# Shaping an antibody around a loop arginine

Let's begin with an arginine. It sat in a loop of our target, a DUF1905 domain-containing protein from Actinomycetes, just ahead of a strand carrying a tryptophan and a proline.

The target: MIKNEPVVAAEELHEGQWFLHIPAPGMRGWPLKVATREFDADQVRIHTTDKTRELISYARTRQVPLLPAHA

The starting antibody Fv: VH: EVQLVESGGGVVQPGGSLRLSCAASGFTISSSDMHWVRQAPGKGLEWVSVIWAEGGFKYYADSVKGRFSISRDDSKNSLYLQMNSLRTEDTALYYCAKDLYDSGSESNPDEAGLDVWGQGTTVTVSS VL: QSVLTQPPSASGTPGQRVTISCSGSSSNTGDLKINWYQQLPGTAPKLLIYSNNKRPSGVPDRFSGSKSGTSASLAISGLQSEDEADYYCAADVYNLSTVFGGGTKLTVL

Modelled complex:
């Protein structure tokens, strides 16, 4: 896991936050920025600002590393 | 041919600032994850910072967070490390390094490693 | 903080097989890929092994890597005098960062 970075439930992500998307264990992480989000019964759909990974769906409780914003 | 050349090292007092440069050739710097790694005299390797390919997301070791800033200039194909509030423990040889992944080539994004290194530039922080 | 632990030194004679260990924990190395770097005296590090056991082009096949759980190993067979160097293992943290081990100085007797 990422050292010293907080982990949040996917439903706790909100607009403007960066998070690390790891598609599967052993795969590259993708730092993505939340643009908008939509909810289903037990899922959250995260629309990102990334042109390739524009939509990520998670279980609401999926634990996701939260990344700091940097300029 | 892929090459990295660092410059901008020097001697500064604690609390001072320096800006390191890394000129890249043989690849487009924004297409790879680019790293800074340092090595204190007689010590091991310590990872410092990364700037991600394409999106330019930046990440830092806890030891430099808030004091160092990584950046790149695509028009000069160059990587930079702005170092502020320098401390004696920042004394090291600073390398820039390129990750294996390159979005402009047929590379596997799930395979990572620093496959190209410069020869380093020396930073000495002493009173 | 948890680091990758390497023996500080290792030695062998020409022609021998030498292994260098790299130990971590499930919290920092369990599902992470391990790389190995060679640093010859006075030179920049060189990527020797990536993704636990893969060799970049130009690295001889007498260098090999393996990983089992939280432990990784670099093996050098047919040891040669030019293999005298420092060797670092490193965990690739989802391409976000790298954690280096403390390094192992290999002496060829």
């Amino acid at each position: 896991m990422i050292k010293n970075e907080p982990v949040v439930a996917a439903e706790e992500l909100h607009e403007g936050q960066w998070f690390l998307h790891i598609p599967a264990p052993g795969m590259r992480g993708w730092p993505l920025k939340v643009a908008t989000r939509e909810f289903d019964a037990d899922q959250v759909r995260i629309h990102t600002t990334d042109k390739t990974r524009e939509l990520i769906s998670y279980a609401r409780t999926r634990q996701v590393p939260l990344l700091p914003a940097h300029a | 041919e892929v090459q990295l050349v660092e410059s901008g090292g020097g001697v500064v007092q604690p609390g001072g600032s320096l800006r390191l440069s890394c000129a890249a050739s043989g690849f487009t710097i924004s297409s790879s994850d680019m790293h800074w790694v340092r090595q204190a005299p007689g010590k091991g390797l310590e990872w410092v910072s990364v700037i991600w390919a394409e999106g330019g997301f930046k990440y830092y070791a806890d030891s430099v967070k808030g004091r160092f800033s990584i950046s790149r200039d695509d028009s000069k194909n160059s990587l930079y490390l702005q170092m502020n509030s320098l401390r004696t423990e920042d004394t090291a040889l600073y390398y820039c390094a390129k990750d294996l992944y390159d979005s402009g080539s047929e590379s596997n994004p799930d395979e990572a490693g620093l496959d190209v290194w410069g020869q380093g530039t020396t930073v000495t922080v002493s009173s | 903080q948890s680091v990758l632990t390497q023996p500080p030194s290792a030695s062998g004679t020409p022609g021998q097989r030498v292994t260098i260990s790299c130990s971590g924990s499930s919290s920092n190395t369990g599902d992470l890929k391990i790389n190995w770097y060679q640093q010859l005296p006075g030179t920049a590090p060189k990527l020797l092994i990536y993704s636990n056991n893969k060799r970049p082009s130009g690295v001889p096949d007498r260098f090999s890597g393996s990983k089992s759980g939280t432990s990784a190993s670099l093996a050098i067979s047919g040891l040669q005098s030019e293999d005298e160097a420092d060797y670092y293992c490193a965990a690739d943290v989802y391409n976000l960062s790298t954690v280096f081990g403390g390094g192992t100085k290999l002496t060829v007797l």

Every structure here was modeled, so every effect on binding is a prediction, not a measurement. Numbering is sequential along each chain; residues marked heavy or light are the antibody's, and the rest are the target's.

At the start, our arginine, R28, formed a salt bridge with heavy D33 and lay against heavy W52, heavy Y101 and light N95. Nearby, heavy F57 covered W18, P31 and L67. A script chose the replacements, and each design was compared with the baseline, the best so far.

## 1. Heavy E111->W

Heavy E111, in CDR-H3, had no lasting contact with the target. With tryptophan there, computed binding held about level, and the baseline stayed. The ring lay against G26, M27 and R28, but heavy D110 let go of that loop, so gains and losses may have cancelled.

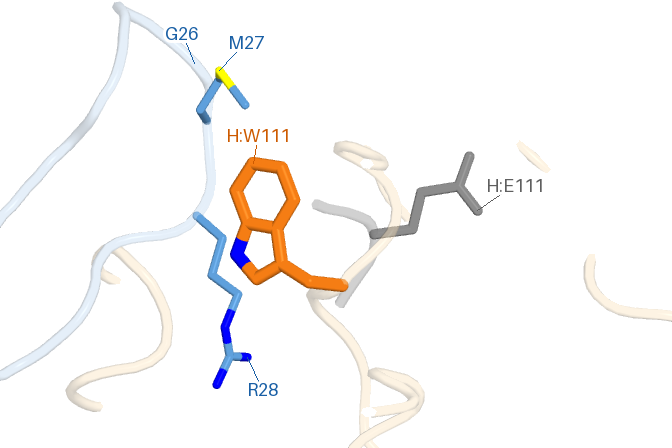
Heavy E111->W beside G26, M27 and R28, with the old side chain gray, the new one orange and target residues blue. Here and below, any dashes link polar atoms that lie close in one sampled model; the description keeps to bonds found in a majority of the models.

## 2. Light D31->A

Light D31, in CDR-L1, only grazed P25 and G26. The alanine design scored below the baseline. It could not be placed reliably on the target, and such faint original contacts did not explain the drop.

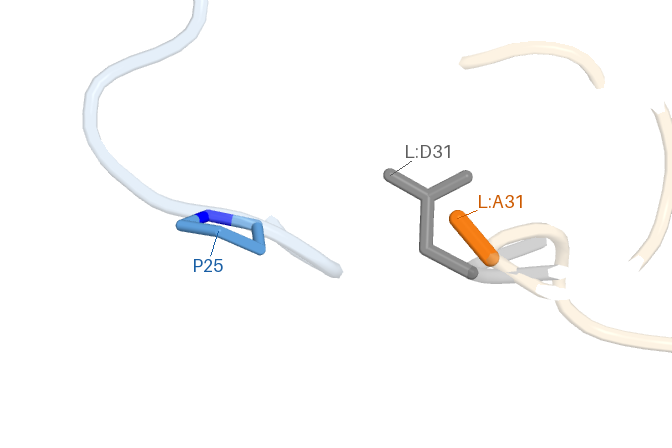
Light D31->A near P25, overlaid on the baseline pose.

## 3. Heavy D33->Q + heavy F57->L

Heavy D33, in CDR-H1, paired with R28, while heavy F57, in CDR-H2, covered W18, P31 and L67. The calculation disfavored this pair, and no dependable pose emerged. A charge and an aromatic ring disappeared together, so we cannot separate their effects.

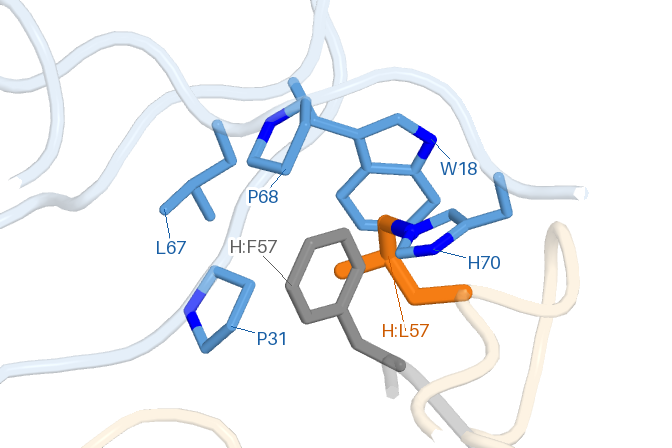
Heavy F57->L among W18, P31 and L67.

## 4. Heavy Y59->R + heavy Y101->R

Heavy Y59, in CDR-H2, hydrogen-bonded to E5 and touched P68; heavy Y101, in CDR-H3, leaned on R28. Computed binding went down, leaving the pose uncertain. Positive charge beside R28 may have hurt, though either replacement could have been responsible.

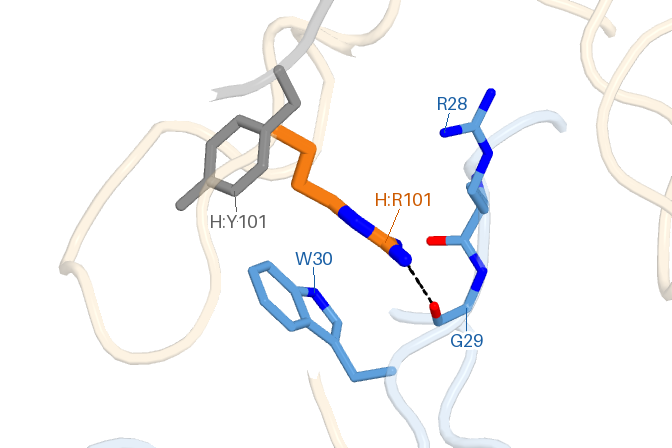
Heavy Y101->R near R28, G29 and W30.

## 5. Heavy F57->W

Here the ring on W18, P31 and L67 was enlarged. This design scored below the baseline and gave no trustworthy pose. Perhaps the indole was too bulky for that hydrophobic patch.

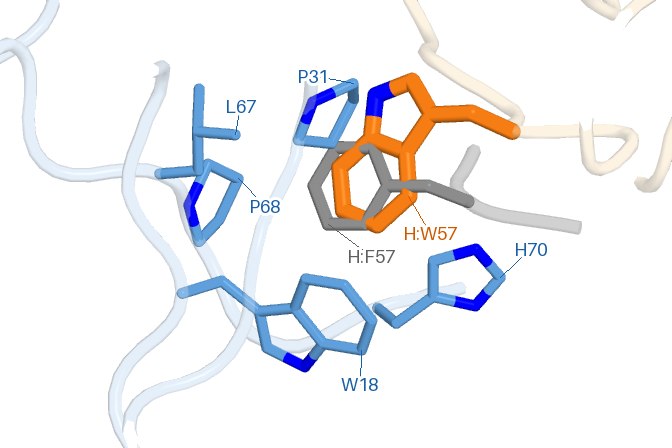
Heavy F57->W beside W18, P31 and L67.

## 6. Heavy F57->Y

The same ring, on the same patch, now received a hydroxyl. Computed binding went up, and this became the baseline. Tyrosine kept the packing and added a hydrogen bond to the P68 backbone, probably anchoring a ring that already fitted.

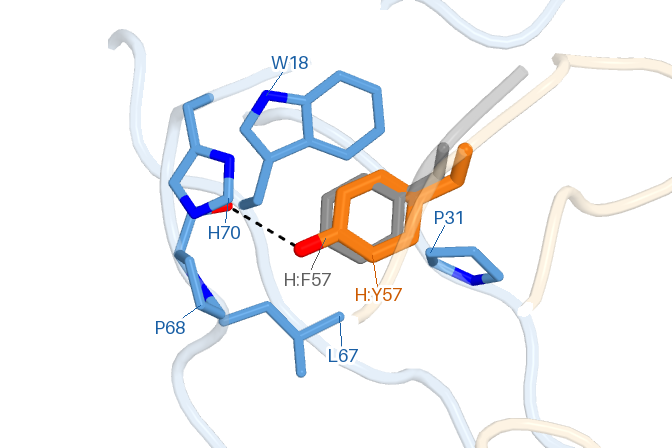
Heavy F57->Y with W18, P31, L67 and P68.

## 7. Heavy D33->I

Next, the aspartate that paired with R28 gave way to a branched hydrocarbon. The design scored far above the baseline and was carried forward.

The pose shifted. Heavy I33 settled against W30, R28 found a new salt bridge with heavy D99, and heavy Y101 met W30 and hydrogen-bonded to R53. Heavy Y59 lost its hold on E5 and P68. Giving up a salt bridge apparently allowed better packing around W30 while keeping the arginine's charge satisfied.

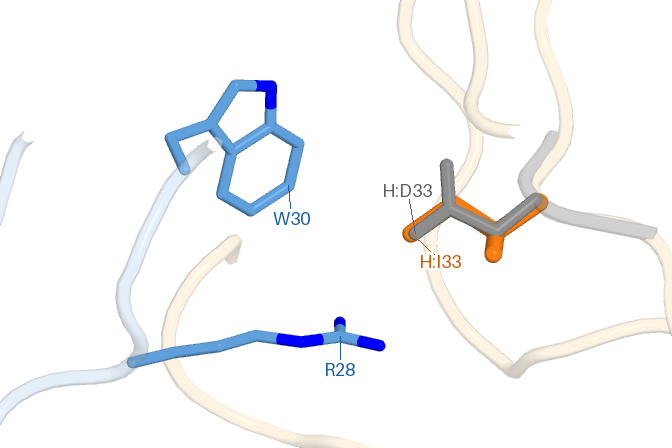
Heavy D33->I with R28 and W30, the previous binder overlaid on the new pose.

## 8. Heavy Y57->I

Heavy Y57 rested on W18, P31 and L67 and bonded to the P68 backbone. Isoleucine was strongly disfavored by the calculation. It reached W18 and P31 but neither L67 nor P68, and heavy I33 came off W30. Hydrophobicity alone seemed a poor substitute for the ring's reach.

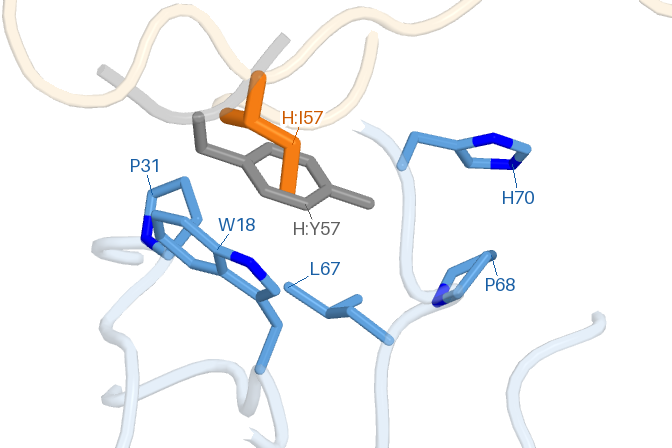
Heavy Y57->I with W18, P31, L67 and P68.

## 9. Heavy G55->H + heavy P109->E

Heavy G55, in CDR-H2, brushed W18 and D50, and heavy P109, in CDR-H3, lay against W30. Computed binding went down sharply, with no reliable pose. Glycine and proline both shape loops, so either replacement might have distorted the binding surface.

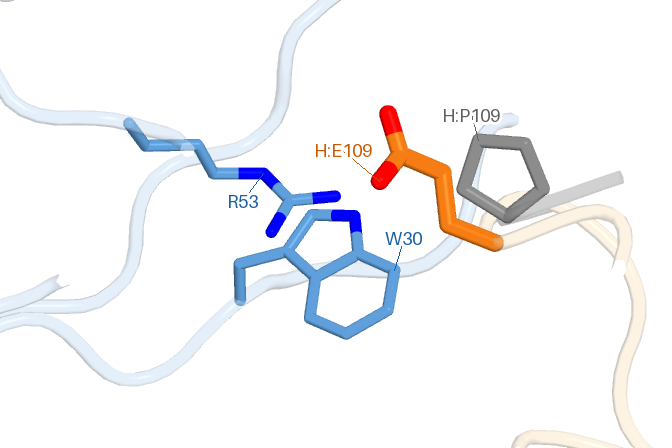
Heavy P109->E near W30 and R53.

## 10. Light N28->L

Light N28, in CDR-L1, made only glancing contact with M1. The design scored about even with the baseline and was not kept. Leucine found no stable partner, suggesting that this position lay outside the working interface.

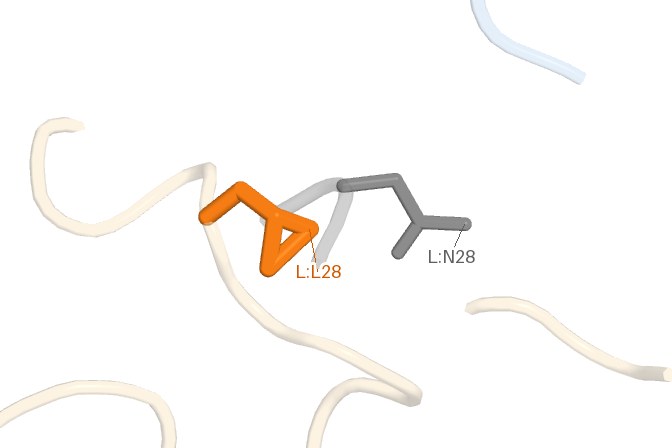
Light N28->L, the previous binder overlaid on the new pose, with no target residue near enough to draw.

## 11. Heavy W52->R + heavy D110->E

Heavy W52, in CDR-H2, pressed against W30 and P31; heavy D110, in CDR-H3, touched M27 and bonded to the R28 backbone. The pair scored far below the baseline. The new arginine bridged to D50 and bonded to T52, but left P31 and approached the positive R53. The glutamate kept M27 without the backbone bond. Those costs probably outweighed the new salt bridge.

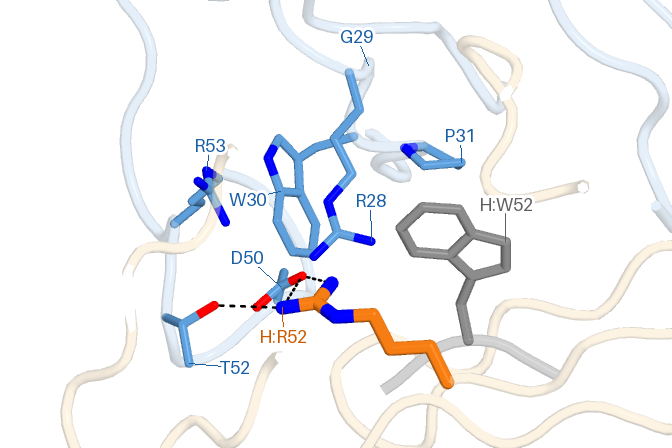
Heavy W52->R among W30, P31, D50, T52 and R53.

## 12. Heavy Y59->E + heavy Y101->K

By now heavy Y59 only skimmed E5, while heavy Y101 engaged W30 and R53. The calculation heavily disfavored these replacements. In a shifted pose, the glutamate bonded to H70 but sat near E5, the lysine sat against R28, and the heavy D99 salt bridge was gone. Like-charge repulsion at either site was a plausible cause.

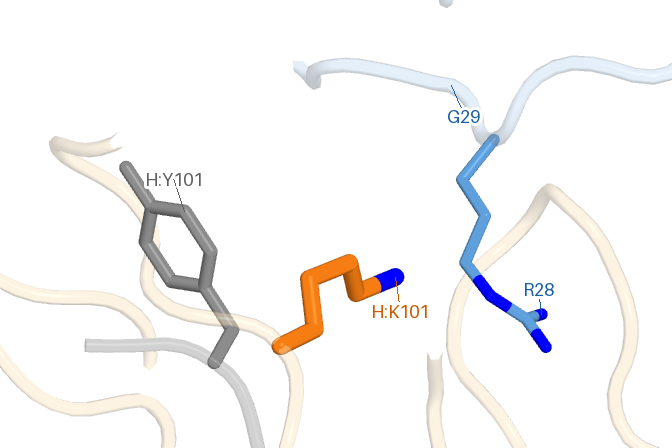
Heavy Y101->K near R28 and G29, the previous binder overlaid on the new pose.

## 13. Heavy W52->Y + heavy P109->Y

Both original residues touched W30, and heavy W52 also reached P31. Computed binding went down. Heavy Y109 still met W30, but heavy Y52 retained only P31. The smaller ring, or the loss of proline's rigidity, could have accounted for it.

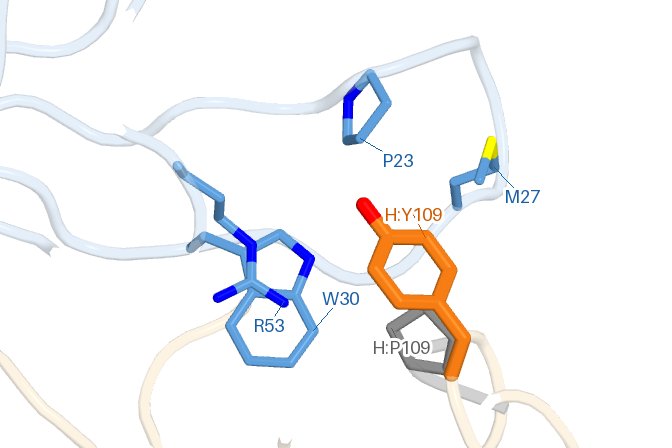
Heavy P109->Y with P23, M27, W30 and R53.

## 14. Heavy Y101->V

Heavy Y101 lay on W30 and hydrogen-bonded to R53. With valine, computed binding went down steeply. It touched R28 and W30 but could not bond to R53, which turned to the heavy S103 backbone, and heavy D110 lost its bond to R28. This position seemed to need tyrosine's combination of ring and hydroxyl.

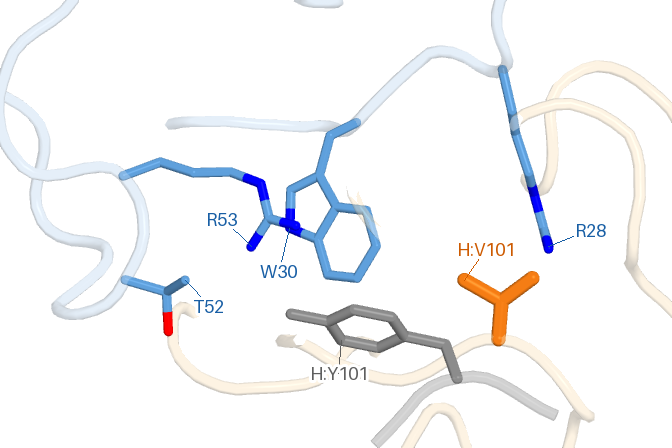
Heavy Y101->V among R28, W30, T52 and R53.

## 15. Heavy Y57->N

Back to the tyrosine spanning W18, P31, L67 and the P68 backbone. Asparagine scored far below it, and no convincing pose was found. A short amide can hydrogen-bond, but presumably could not cover this hydrophobic patch.

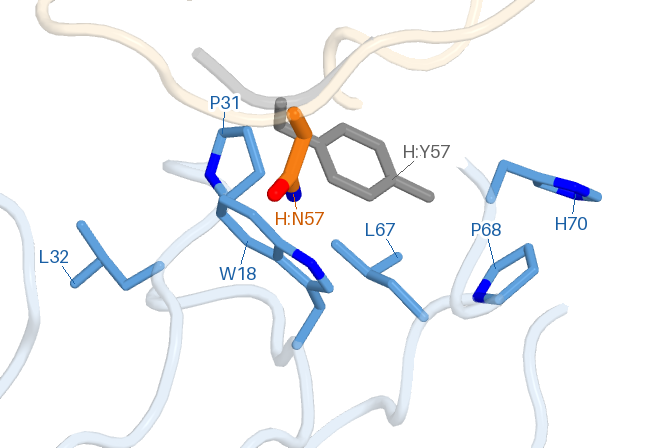
Heavy Y57->N near W18, P31, L67 and P68, overlaid on the baseline pose.

## 16. Heavy G56->V + light Y94->V

Heavy G56, in CDR-H2, grazed W18, and light Y94, in CDR-L3, rested on I22. This design was disfavored by the calculation. Heavy V56 made no consistent contact, and light V94 merely brushed I2 and L20. Lost packing on I22 or reduced loop flexibility may have mattered.

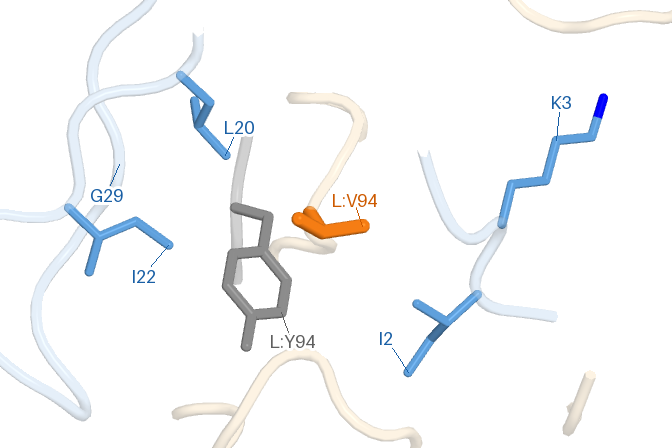
Light Y94->V near I2, L20 and I22.

## 17. Heavy D99->Q

Heavy D99, in CDR-H3, supplied the salt bridge to R28. Computed binding went far down. The neutral glutamine scarcely reached the arginine, which suggested that this pose depended on an acidic partner there.

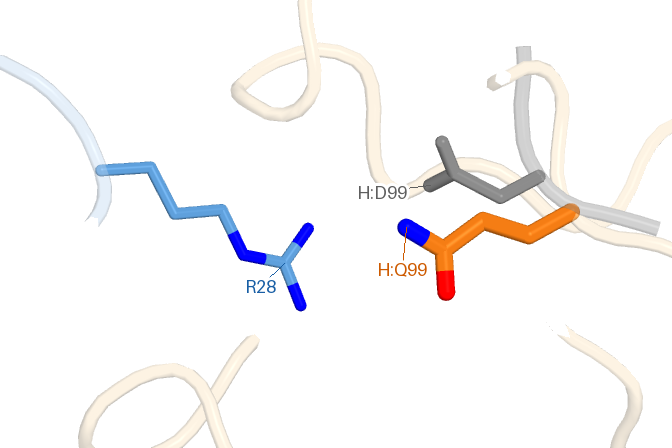
Heavy D99->Q beside R28.

## 18. Heavy E111->W + light N95->E

Heavy E111 now hydrogen-bonded through its backbone to R28, and light N95, in CDR-L3, leaned on the same arginine. The calculation favored the pair, making it the baseline.

The tryptophan kept the backbone bond, and light E95 lay against I2. Heavy Y60, in the framework, gained contact with H70 and a bond to the A71 backbone, although heavy E54 approached the like-charged D50. The wider contact may have helped. The tryptophan had been neutral alone, but on a different baseline, so neither replacement could take sole credit.

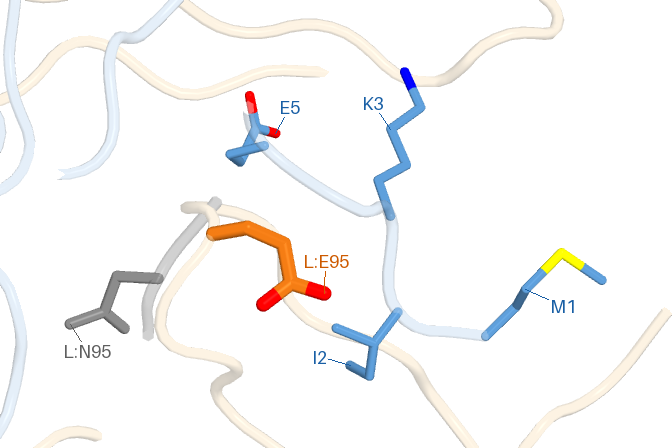
Light N95->E near M1, I2, K3 and E5, the previous binder overlaid on the new pose.

## What this target wants

The best design carried heavy D33->I + heavy F57->Y + heavy E111->W + light N95->E. It scored far above the start, with a confidently predicted interface.

Its sequence: VH: EVQLVESGGGVVQPGGSLRLSCAASGFTISSSIMHWVRQAPGKGLEWVSVIWAEGGYKYYADSVKGRFSISRDDSKNSLYLQMNSLRTEDTALYYCAKDLYDSGSESNPDWAGLDVWGQGTTVTVSS VL: QSVLTQPPSASGTPGQRVTISCSGSSSNTGDLKINWYQQLPGTAPKLLIYSNNKRPSGVPDRFSGSKSGTSASLAISGLQSEDEADYYCAADVYELSTVFGGGTKLTVL

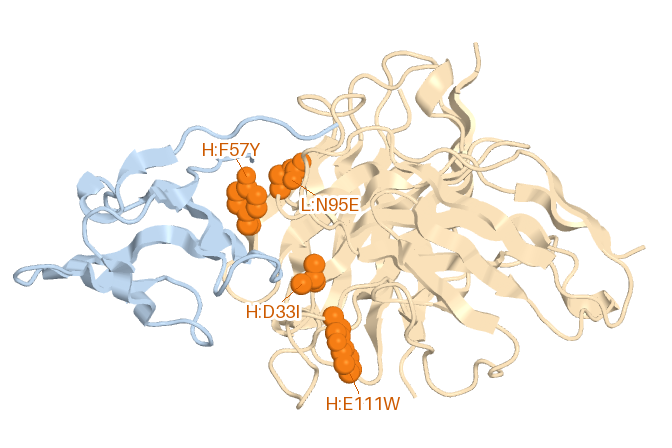
The final complex, target pale blue and binder pale orange, with side chains changed from the start as orange spheres.

So what did the predictions favor? At R28, they favored an acid at heavy 99, with backbone-mediated hydrogen bonds involving heavy 110 and 111. Around W30, they favored hydrophobic packing from heavy I33, heavy W52 and heavy P109, plus a tyrosine at heavy 101 that also reached R53. The case for heavy W52 and heavy P109 rested on paired replacements only.

On the W18, P31 and L67 patch, they favored tyrosine at heavy 57: a ring of moderate size with a hydroxyl for the P68 backbone. Larger, aliphatic and small polar side chains all fared worse there.

The predictions also argued against neutralizing heavy D99, shrinking heavy Y101 and, more tentatively, placing positive charge near R28 or R53. A salt bridge alone guaranteed little: the largest computed gain came when one was surrendered and the arginine found another partner.